# Substitutions in a minibinder against an Aspergillus methyltransferase

The target is alpha N-terminal protein methyltransferase 1 from Aspergillus.

Target sequence: MSTEPVNLTQSDSVPPNAPADAQIDQSIAVKYWSDKPATVNGMLGGYAQVSRTDLQGSKKFLSKARRLVPGCPATGRLKRGVDCGAGIGRVINDFLGQVCEVVDAVEPVEKFSRALSERQLTKNCVLGKVLTMGIEDWVPGVKEYDLIWAQWSVVYLTDAQLVEYLVRCRGALTDTGVMVIKENVSEEPEGDIYDDSESSVTRTDEKLRKLFKQAGMHLILSEEQTGFPKQLRLLPVWSYALRPKC

Starting binder: DLGGFFSGPLKLKRKYRRVFRYYSELVAPTFSPDRSKYSPEERALLARLEEAERKGDIPAFFDVLDEALAILKKDPSDEFAHAIVGRTVEIMRR

The two are predicted to dock like this:
Amino acid sequence: MSTEPVNLTQSDSVPPNAPADAQIDQSIAVKYWSDKPATVNGMLGGYAQVSRTDLQGSKKFLSKARRLVPGCPATGRLKRGVDCGAGIGRVINDFLGQVCEVVDAVEPVEKFSRALSERQLTKNCVLGKVLTMGIEDWVPGVKEYDLIWAQWSVVYLTDAQLVEYLVRCRGALTDTGVMVIKENVSEEPEGDIYDDSESSVTRTDEKLRKLFKQAGMHLILSEEQTGFPKQLRLLPVWSYALRPKC
Amino acid sequence: DLGGFFSGPLKLKRKYRRVFRYYSELVAPTFSPDRSKYSPEERALLARLEEAERKGDIPAFFDVLDEALAILKKDPSDEFAHAIVGRTVEIMRR
């Protein structure tokens, strides 16, 4: 039992620890999410009110990242994207469906992928493949995607699995493709934070950058999401745009 | 609001996650029906908690929580402050 506010007369315990990611059990994470409502509020953990700000930040960030990629179209839609950890399709419906001609989805929770499959996208976007699986098991095609979007989903991967996933994504990007990771970032001096309720890890900025480098991915842009009310006491959320290192 | 602060993609700062975990497993003190036992400052804080509950005002809950935590930093045995934190956590878990 750990609570710093109640027992501030003692220093933090400094026990020997396994790394935070070593405790990940994907079956716990799938069970946790399977029990959540298939709604925007359920996907956002009661914070549906931030969805518009989140999506607007993502749109602006992608626009900036595209301008940094030589040969990436300045106008028009990207041919194919994928939402890794798509949930019920919140990001697809109100963002990726507006910027891609075709969007695939990868989502391990069956009731979420089913709800997503039943949704009507905008008339200018086709919902492509909907794959009911974890991203740790997903194997994309070579040079298949102009955009890979992974938001609030890589936290369920060990560090080794994340590097392996990034390597697969590296090979899946087209010559002008970009991958975006959007995640909470740990502010803790002791590093990454394990959350045993959902079996996830929140990584530091430093850790994320090391794993990108290990996977041979070049970070071309990073930016903190703004506009979330500070009164909600949330950890910072950062977006990272990645390209193959070559 | 079912479990919003323990579920999901957005994460509270570590301070608050630790408080919520601790008080979720604790039987916190309850408030006296006789409010005259509380100081004017205590009654004001409790009234703010009660108003936040009526309005569903999440920022107000965190402001009240921060004040109660500051009291506990000075006196970890303060029953009123424990009751405020315990009640706040109970409400926000719903």

All structures here are models, and every effect on binding is a computed estimate that no experiment has checked.

## The binder's first and third helices

The first variant is p.Tyr22Ala, in the binder's first helix, where the tyrosine rests against target Val6. The calculation sees essentially no difference, so the starting binder remains the baseline, the best design so far on which each variant is built. Alanine makes no lasting contact with the target. Since a whole aromatic ring can go at so little cost, this contact is probably peripheral.

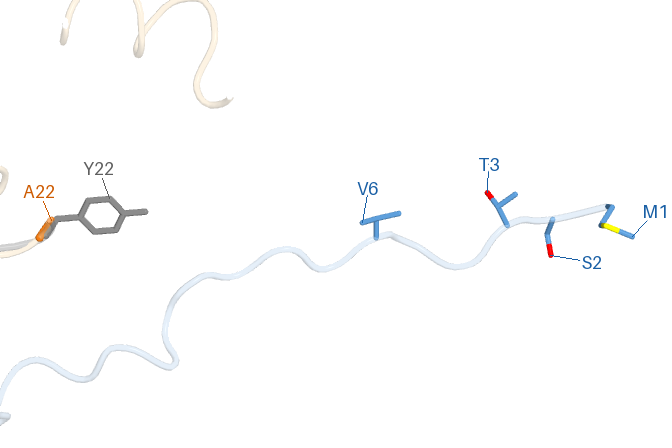
The p.Tyr22Ala substitution near target Met1, Ser2, Thr3 and Val6, with the old side chain in gray, the new one in orange and target residues in blue. Here and below, any dashes link polar atoms that lie close in one sampled model; some don't hold up in repeat predictions, and the text doesn't count them.

Next, p.Glu25Lys is paired with p.Pro59Gly. Binder Glu25, in the first helix, has no stable target partner, while Pro59, in the third, lies against target Gln231. The pair is favored by the calculation and becomes the baseline. Lys25 also stays clear of the target, and Gly59 only grazes target Gln231 and Arg233, so the contacts offer no evident explanation. Reversing a surface charge or freeing the backbone from a proline could matter, but neither substitution is tested alone.

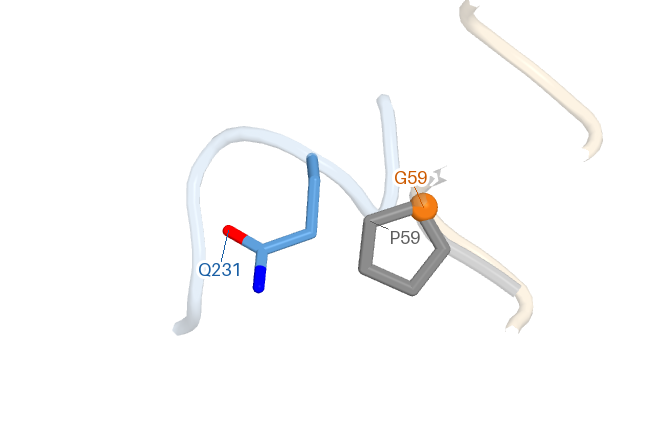
The p.Pro59Gly substitution beside target Gln231.

The following variant combines p.Arg18Gln and p.Phe62Trp. Binder Arg18 forms a salt bridge with target Asp12 and a hydrogen bond to the backbone of target Asn7. Binder Phe62 sits against target Leu232 and Arg233. The modelled interface deteriorates, and both substitutions are dropped. Gln18 merely brushes target Leu8. Trp62 keeps the Arg233 contact and hydrogen-bonds to the backbone of target Gln231, but neither it nor binder Ile58 now packs against Leu232. The larger ring may disturb this nonpolar patch, although the change at position 18 could share the blame.

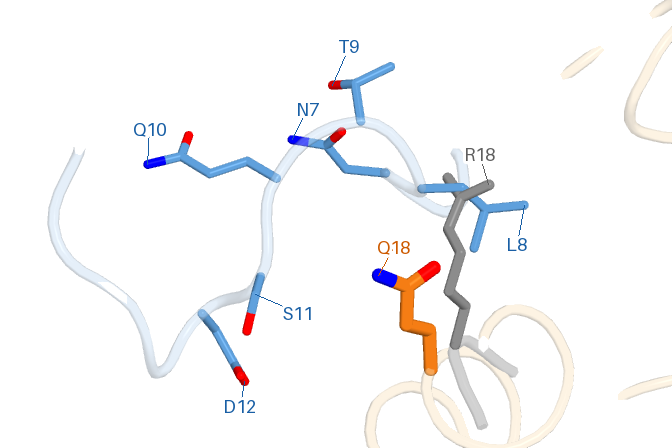
The p.Arg18Gln substitution beside the target stretch from Asn7 to Asp12.

Two arginines of the first helix are then replaced together, by p.Arg14Thr and p.Arg18Val. Binder Arg14 makes salt bridges with target Glu188 and Glu190, and Arg18 makes its bridge with target Asp12. Predicted binding is about the same, and the baseline stands. Thr14 hydrogen-bonds to Glu188, while Val18 settles against target Gln10. Salt bridges exposed to water often contribute little, which may be why these are dispensable.

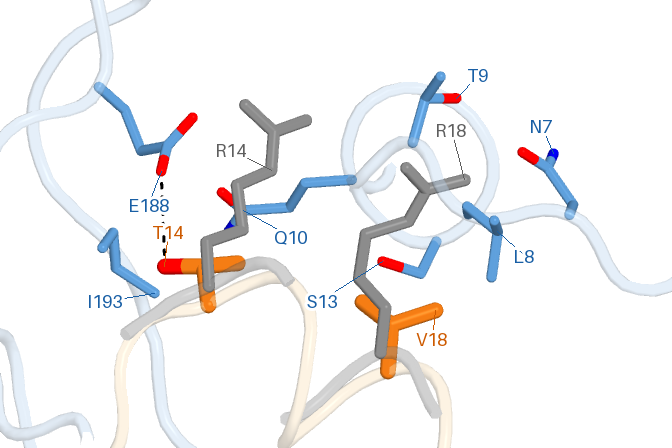
The p.Arg14Thr and p.Arg18Val substitutions, with target residues including Gln10, Glu188 and Ile193.

## The binder's loops and the edges of the site

In the binder's N-terminal loop, p.Phe6Leu replaces a ring that has no consistent target contact in this baseline. The model registers neither gain nor loss, and the substitution is not kept. Leucine finds no partner either. Elsewhere, binder Ser7 loses a backbone hydrogen bond with target Tyr32, and binder Arg18 picks up target Ser11. A side chain that is not engaged presumably has little to lose.

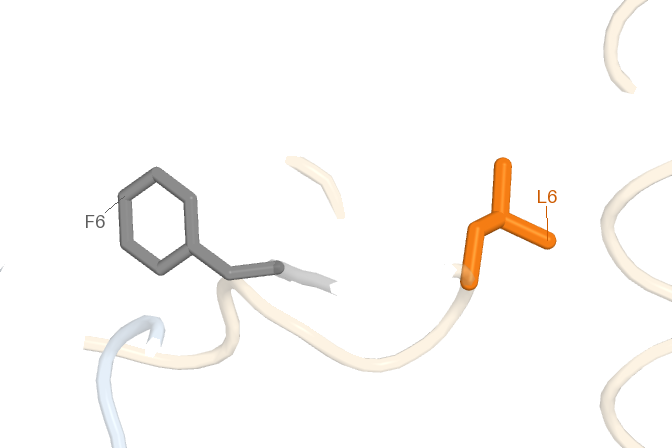
The p.Phe6Leu substitution, with the old binder overlaid on the new pose and no target residue near enough to draw.

Further along that loop, p.Leu12Gln puts an amide where leucine leans on target Arg233. The variant comes out level with the baseline and is set aside. Gln12 retains that contact and hydrogen-bonds to target Tyr47 and the backbone of target Leu232. However, binder Ser7 loses its bond to target Asp195, and binder Lys13 its packing against Arg233. New hydrogen bonds must repay the cost of shedding water, and these may only break even.

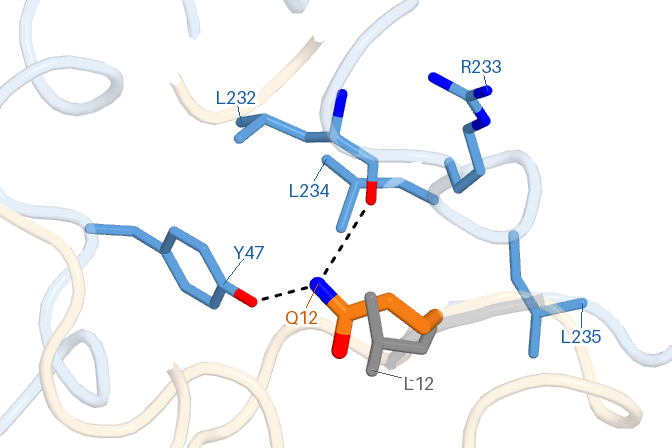
The p.Leu12Gln substitution among target Tyr47 and residues Leu232 to Leu235.

Just beyond the first helix, p.Leu26Tyr enlarges a residue that skims target Met1 and Ser2. The prediction hardly moves, so leucine stays. The tyrosine holds no steady contact, suggesting that the tip of the target chain offers little to grip here.

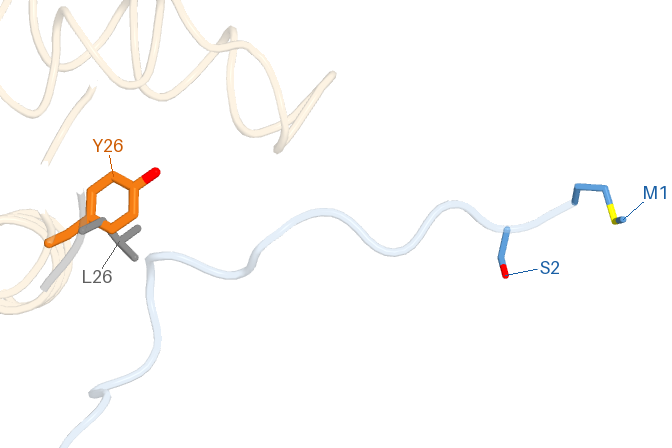
The p.Leu26Tyr substitution near target Met1 and Ser2.

The p.Pro76Glu substitution falls in the loop before the binder's fourth helix, where proline touches target Pro5. This too is neutral in the calculation and is not carried forward. Glutamate lies against the same target proline, so the spot seems to accept quite different side chains.

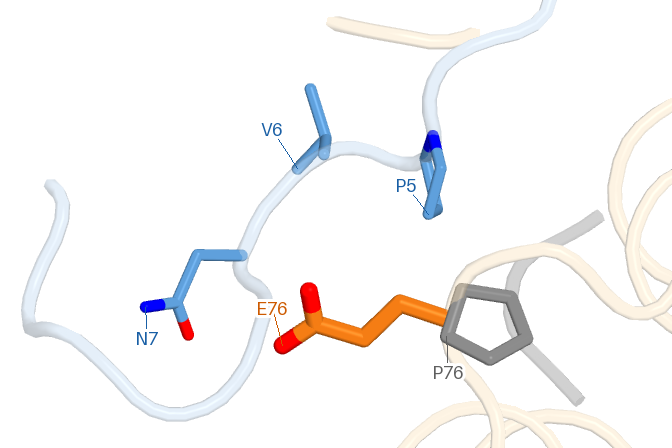
The p.Pro76Glu substitution beside target Pro5, Val6 and Asn7.

## Around target Arg233 and the start of the first helix

The next variant joins p.Lys13Tyr with p.Tyr16Glu. Binder Lys13 forms a salt bridge with target Glu187, lies along target Arg233 and Leu234, and shares a backbone hydrogen bond with Arg233. Binder Tyr16 both packs against Arg233 and hydrogen-bonds to it. The result is a large predicted loss, and the pair is discarded.

The new contacts look reasonable in themselves. Tyr13 keeps the backbone bond and hydrogen-bonds to Glu187, while Glu16 forms a salt bridge with Arg233. Yet the pair removes a positive charge and adds a negative one near the target's acidic Glu187 and Glu188. It also takes an aromatic ring away from an arginine already paired with binder Asp63 and Asp66. Either effect could be costly, and this variant cannot separate them.

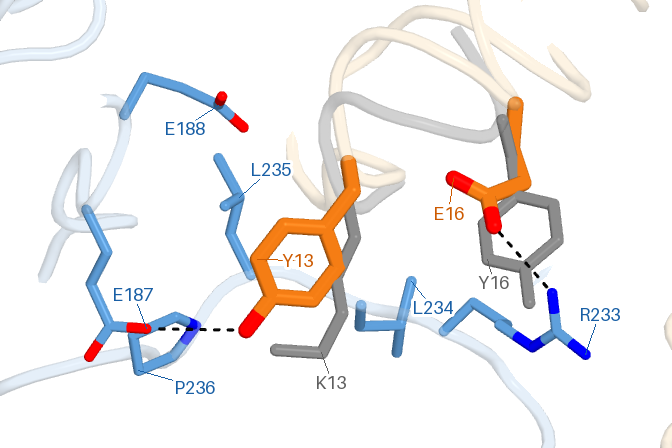
The p.Lys13Tyr and p.Tyr16Glu substitutions, with target Glu187, Glu188 and residues Arg233 to Pro236.

On its own, p.Arg18Lys keeps the charge of the binder residue that contacts target Asn7 and Asp12. Binding is predicted to be much as before, and arginine is retained. Lysine turns to target Leu8, packing against it and hydrogen-bonding to its backbone. Together with the valine variant, this suggests that position 18 is permissive. It makes Trp62 the likelier cause of the earlier loss with Gln18, without proving it.

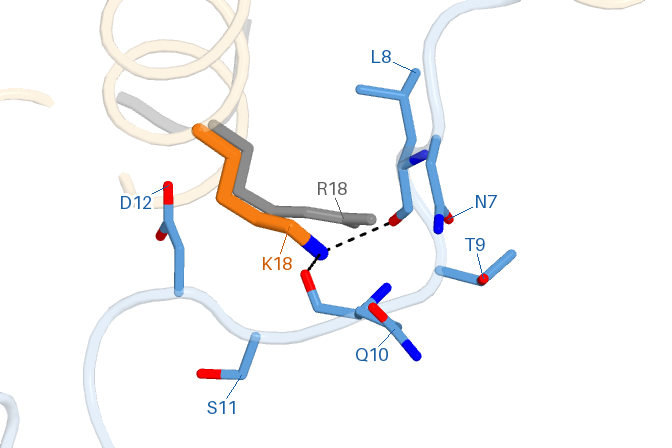
The p.Arg18Lys substitution along target residues Asn7 to Asp12.

## The target surface around Gly45 and Tyr47

Two loop substitutions, p.Gly8Gln and p.Val27Ser, come together. Binder Gly8 lightly touches target Tyr32, Trp33, Gly45 and Glu198, whereas Val27 has no regular partner. The calculation shows no clear preference, leaving the baseline in place. The binder does shift its pose: Gln8 meets target Tyr47 and binder Leu10 reaches target Val50, while Ser27 stays unengaged. In exchange, binder Phe5 leaves Tyr47, and binder Ser7 loses its bonds to Tyr32 and Asp195. The gains and losses may simply cancel.

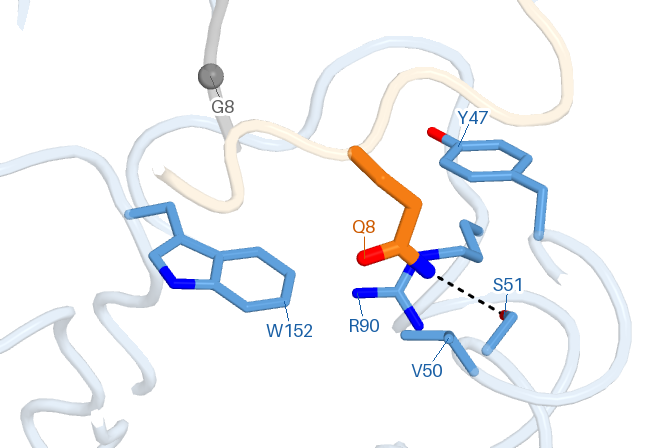
The p.Gly8Gln substitution, with the old binder overlaid on the new pose, near target residues including Tyr47, Val50 and Trp152.

In the third helix, p.Ile58Lys replaces a branched nonpolar side chain that rests on target Leu232. This is predicted to strengthen binding, and it becomes the baseline. Lys58 lies against target Tyr47, taking up a partner that binder Phe5 releases. Binder Gly8 gains a backbone hydrogen bond with target Gly45, and binder Ser7 rearranges its bonding to Tyr32 while letting go of Asp195. Lysine's long, flexible chain can lie along an aromatic ring with its charge still in water, which plausibly suits this position.

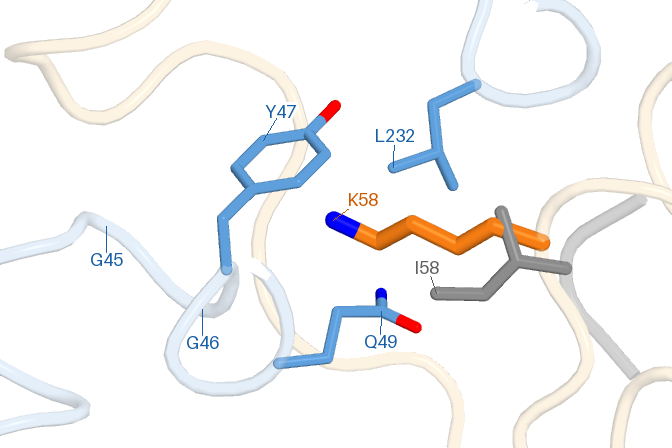
The p.Ile58Lys substitution, with target Gly45, Gly46, Tyr47, Gln49 and Leu232.

At the same position, p.Lys58Pro exchanges the lysine on target Tyr47 for a compact ring. By the model, this variant is less likely to bind, so lysine stays. Pro58 contacts target Leu232, as isoleucine did, and the bond between binder Gly8 and target Gly45 disappears. Proline might also strain the helix, but the simplest reading of all three residues is that reaching Tyr47 from here is worth more than touching Leu232.

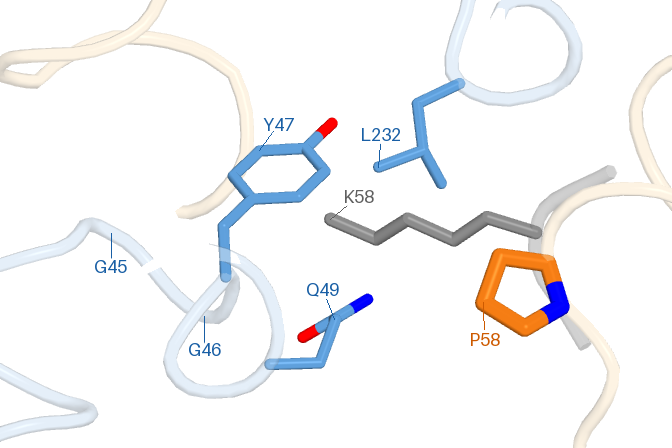
The p.Lys58Pro substitution, with target Gly45, Gly46, Tyr47, Gln49 and Leu232.

Near the binder's N terminus, p.Gly4Leu adds a side chain where glycine makes only glancing contact with target Gly45, Gly46 and Tyr47. The modelled interface improves, giving a new baseline. Leu4 itself only brushes target Pro37, Asn41, Gly45 and Gly46. Elsewhere, binder Lys58 adds packing against Gly46, binder Arg17 switches its salt bridge from target Asp195 to Glu188, and the bond from binder Gly8 to Gly45 is lost. The benefit may be indirect, perhaps because leucine restricts a floppy loop.

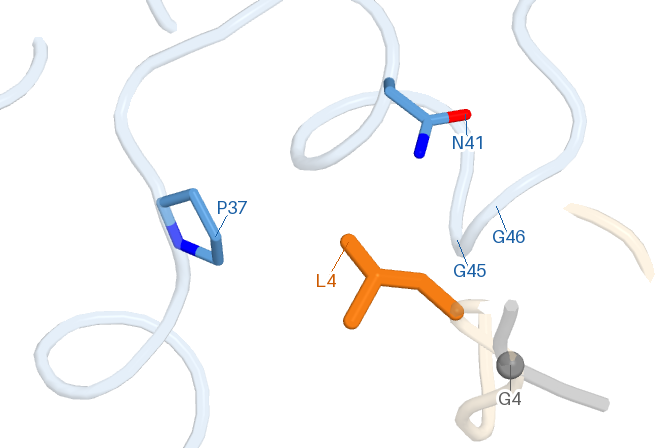
The p.Gly4Leu substitution near target Pro37, Asn41, Gly45 and Gly46.

The p.Phe6Leu substitution now returns in a changed setting, since binder Phe6 in this baseline nestles against target Tyr32, Trp33, Lys36, Gly42 and Gly45. This time it is disfavored by the calculation, and phenylalanine is kept. Leu6 holds none of those contacts steadily, and binder Lys58 loses its packing against target Gly46. The ring apparently matters once the loop seats it on the target, so a neutral result in one background need not carry over to another.

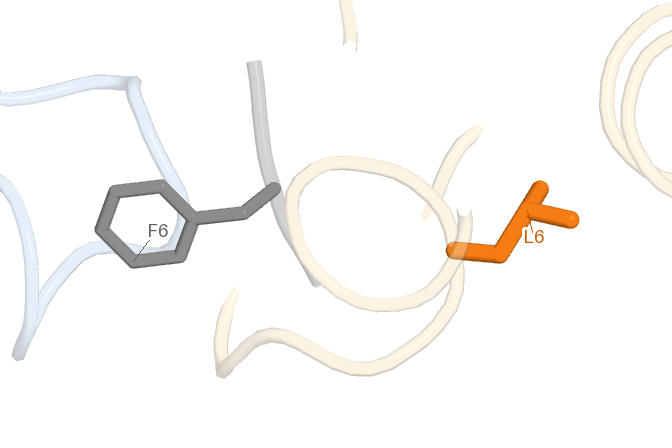
The p.Phe6Leu substitution, with the old binder superimposed on the new pose and no target residue within drawing range.

## What the target wants from a binder

The best design carries p.Gly4Leu, p.Glu25Lys, p.Ile58Lys and p.Pro59Gly. The calculation favors it over the starting binder by a wide margin and models its interface with confidence.

Final binder: DLGLFFSGPLKLKRKYRRVFRYYSKLVAPTFSPDRSKYSPEERALLARLEEAERKGDKGAFFDVLDEALAILKKDPSDEFAHAIVGRTVEIMRR

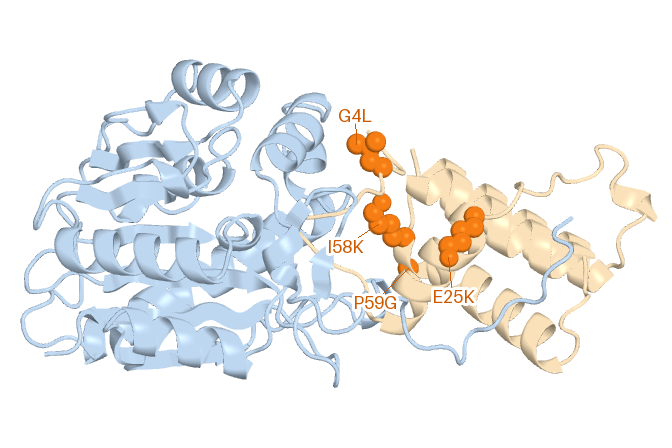
The final complex, with the target in pale blue, the binder in pale orange and the side chains that differ from the start as orange spheres.

The predictions favor an extended binder loop that supplies both nonpolar and positive side chains. Phe6 offers an aromatic ring to target Tyr32 and Trp33. Binder Pro9 fits against target Trp33, Met43, Leu44 and Trp152, and binder Leu10 against target Tyr47, Trp152 and Leu234. Binder Lys11 pairs with target Asp195 and Glu198, and binder Lys13 with target Glu187, while their backbones bond to target Leu235 and Arg233. Positions 9 to 11 are never varied, so their importance is inferred from contacts alone.

From the helices, the models favor surrounding target Arg233 with aromatic Tyr16 and Phe62 and acidic Asp63 and Asp66, and reaching target Tyr47 with a long lysine at position 58. They also prefer leucine to glycine at binder position 4, and Lys25 with Gly59 as a pair. Binder positions 12, 14, 18, 22, 26 and 76 look tolerant but yield no predicted gain.

The calculations argue most strongly against combining Tyr13 with Glu16. They also disfavor Trp62 with Gln18, proline at position 58, and leucine at position 6 once the phenylalanine there is seated on the target.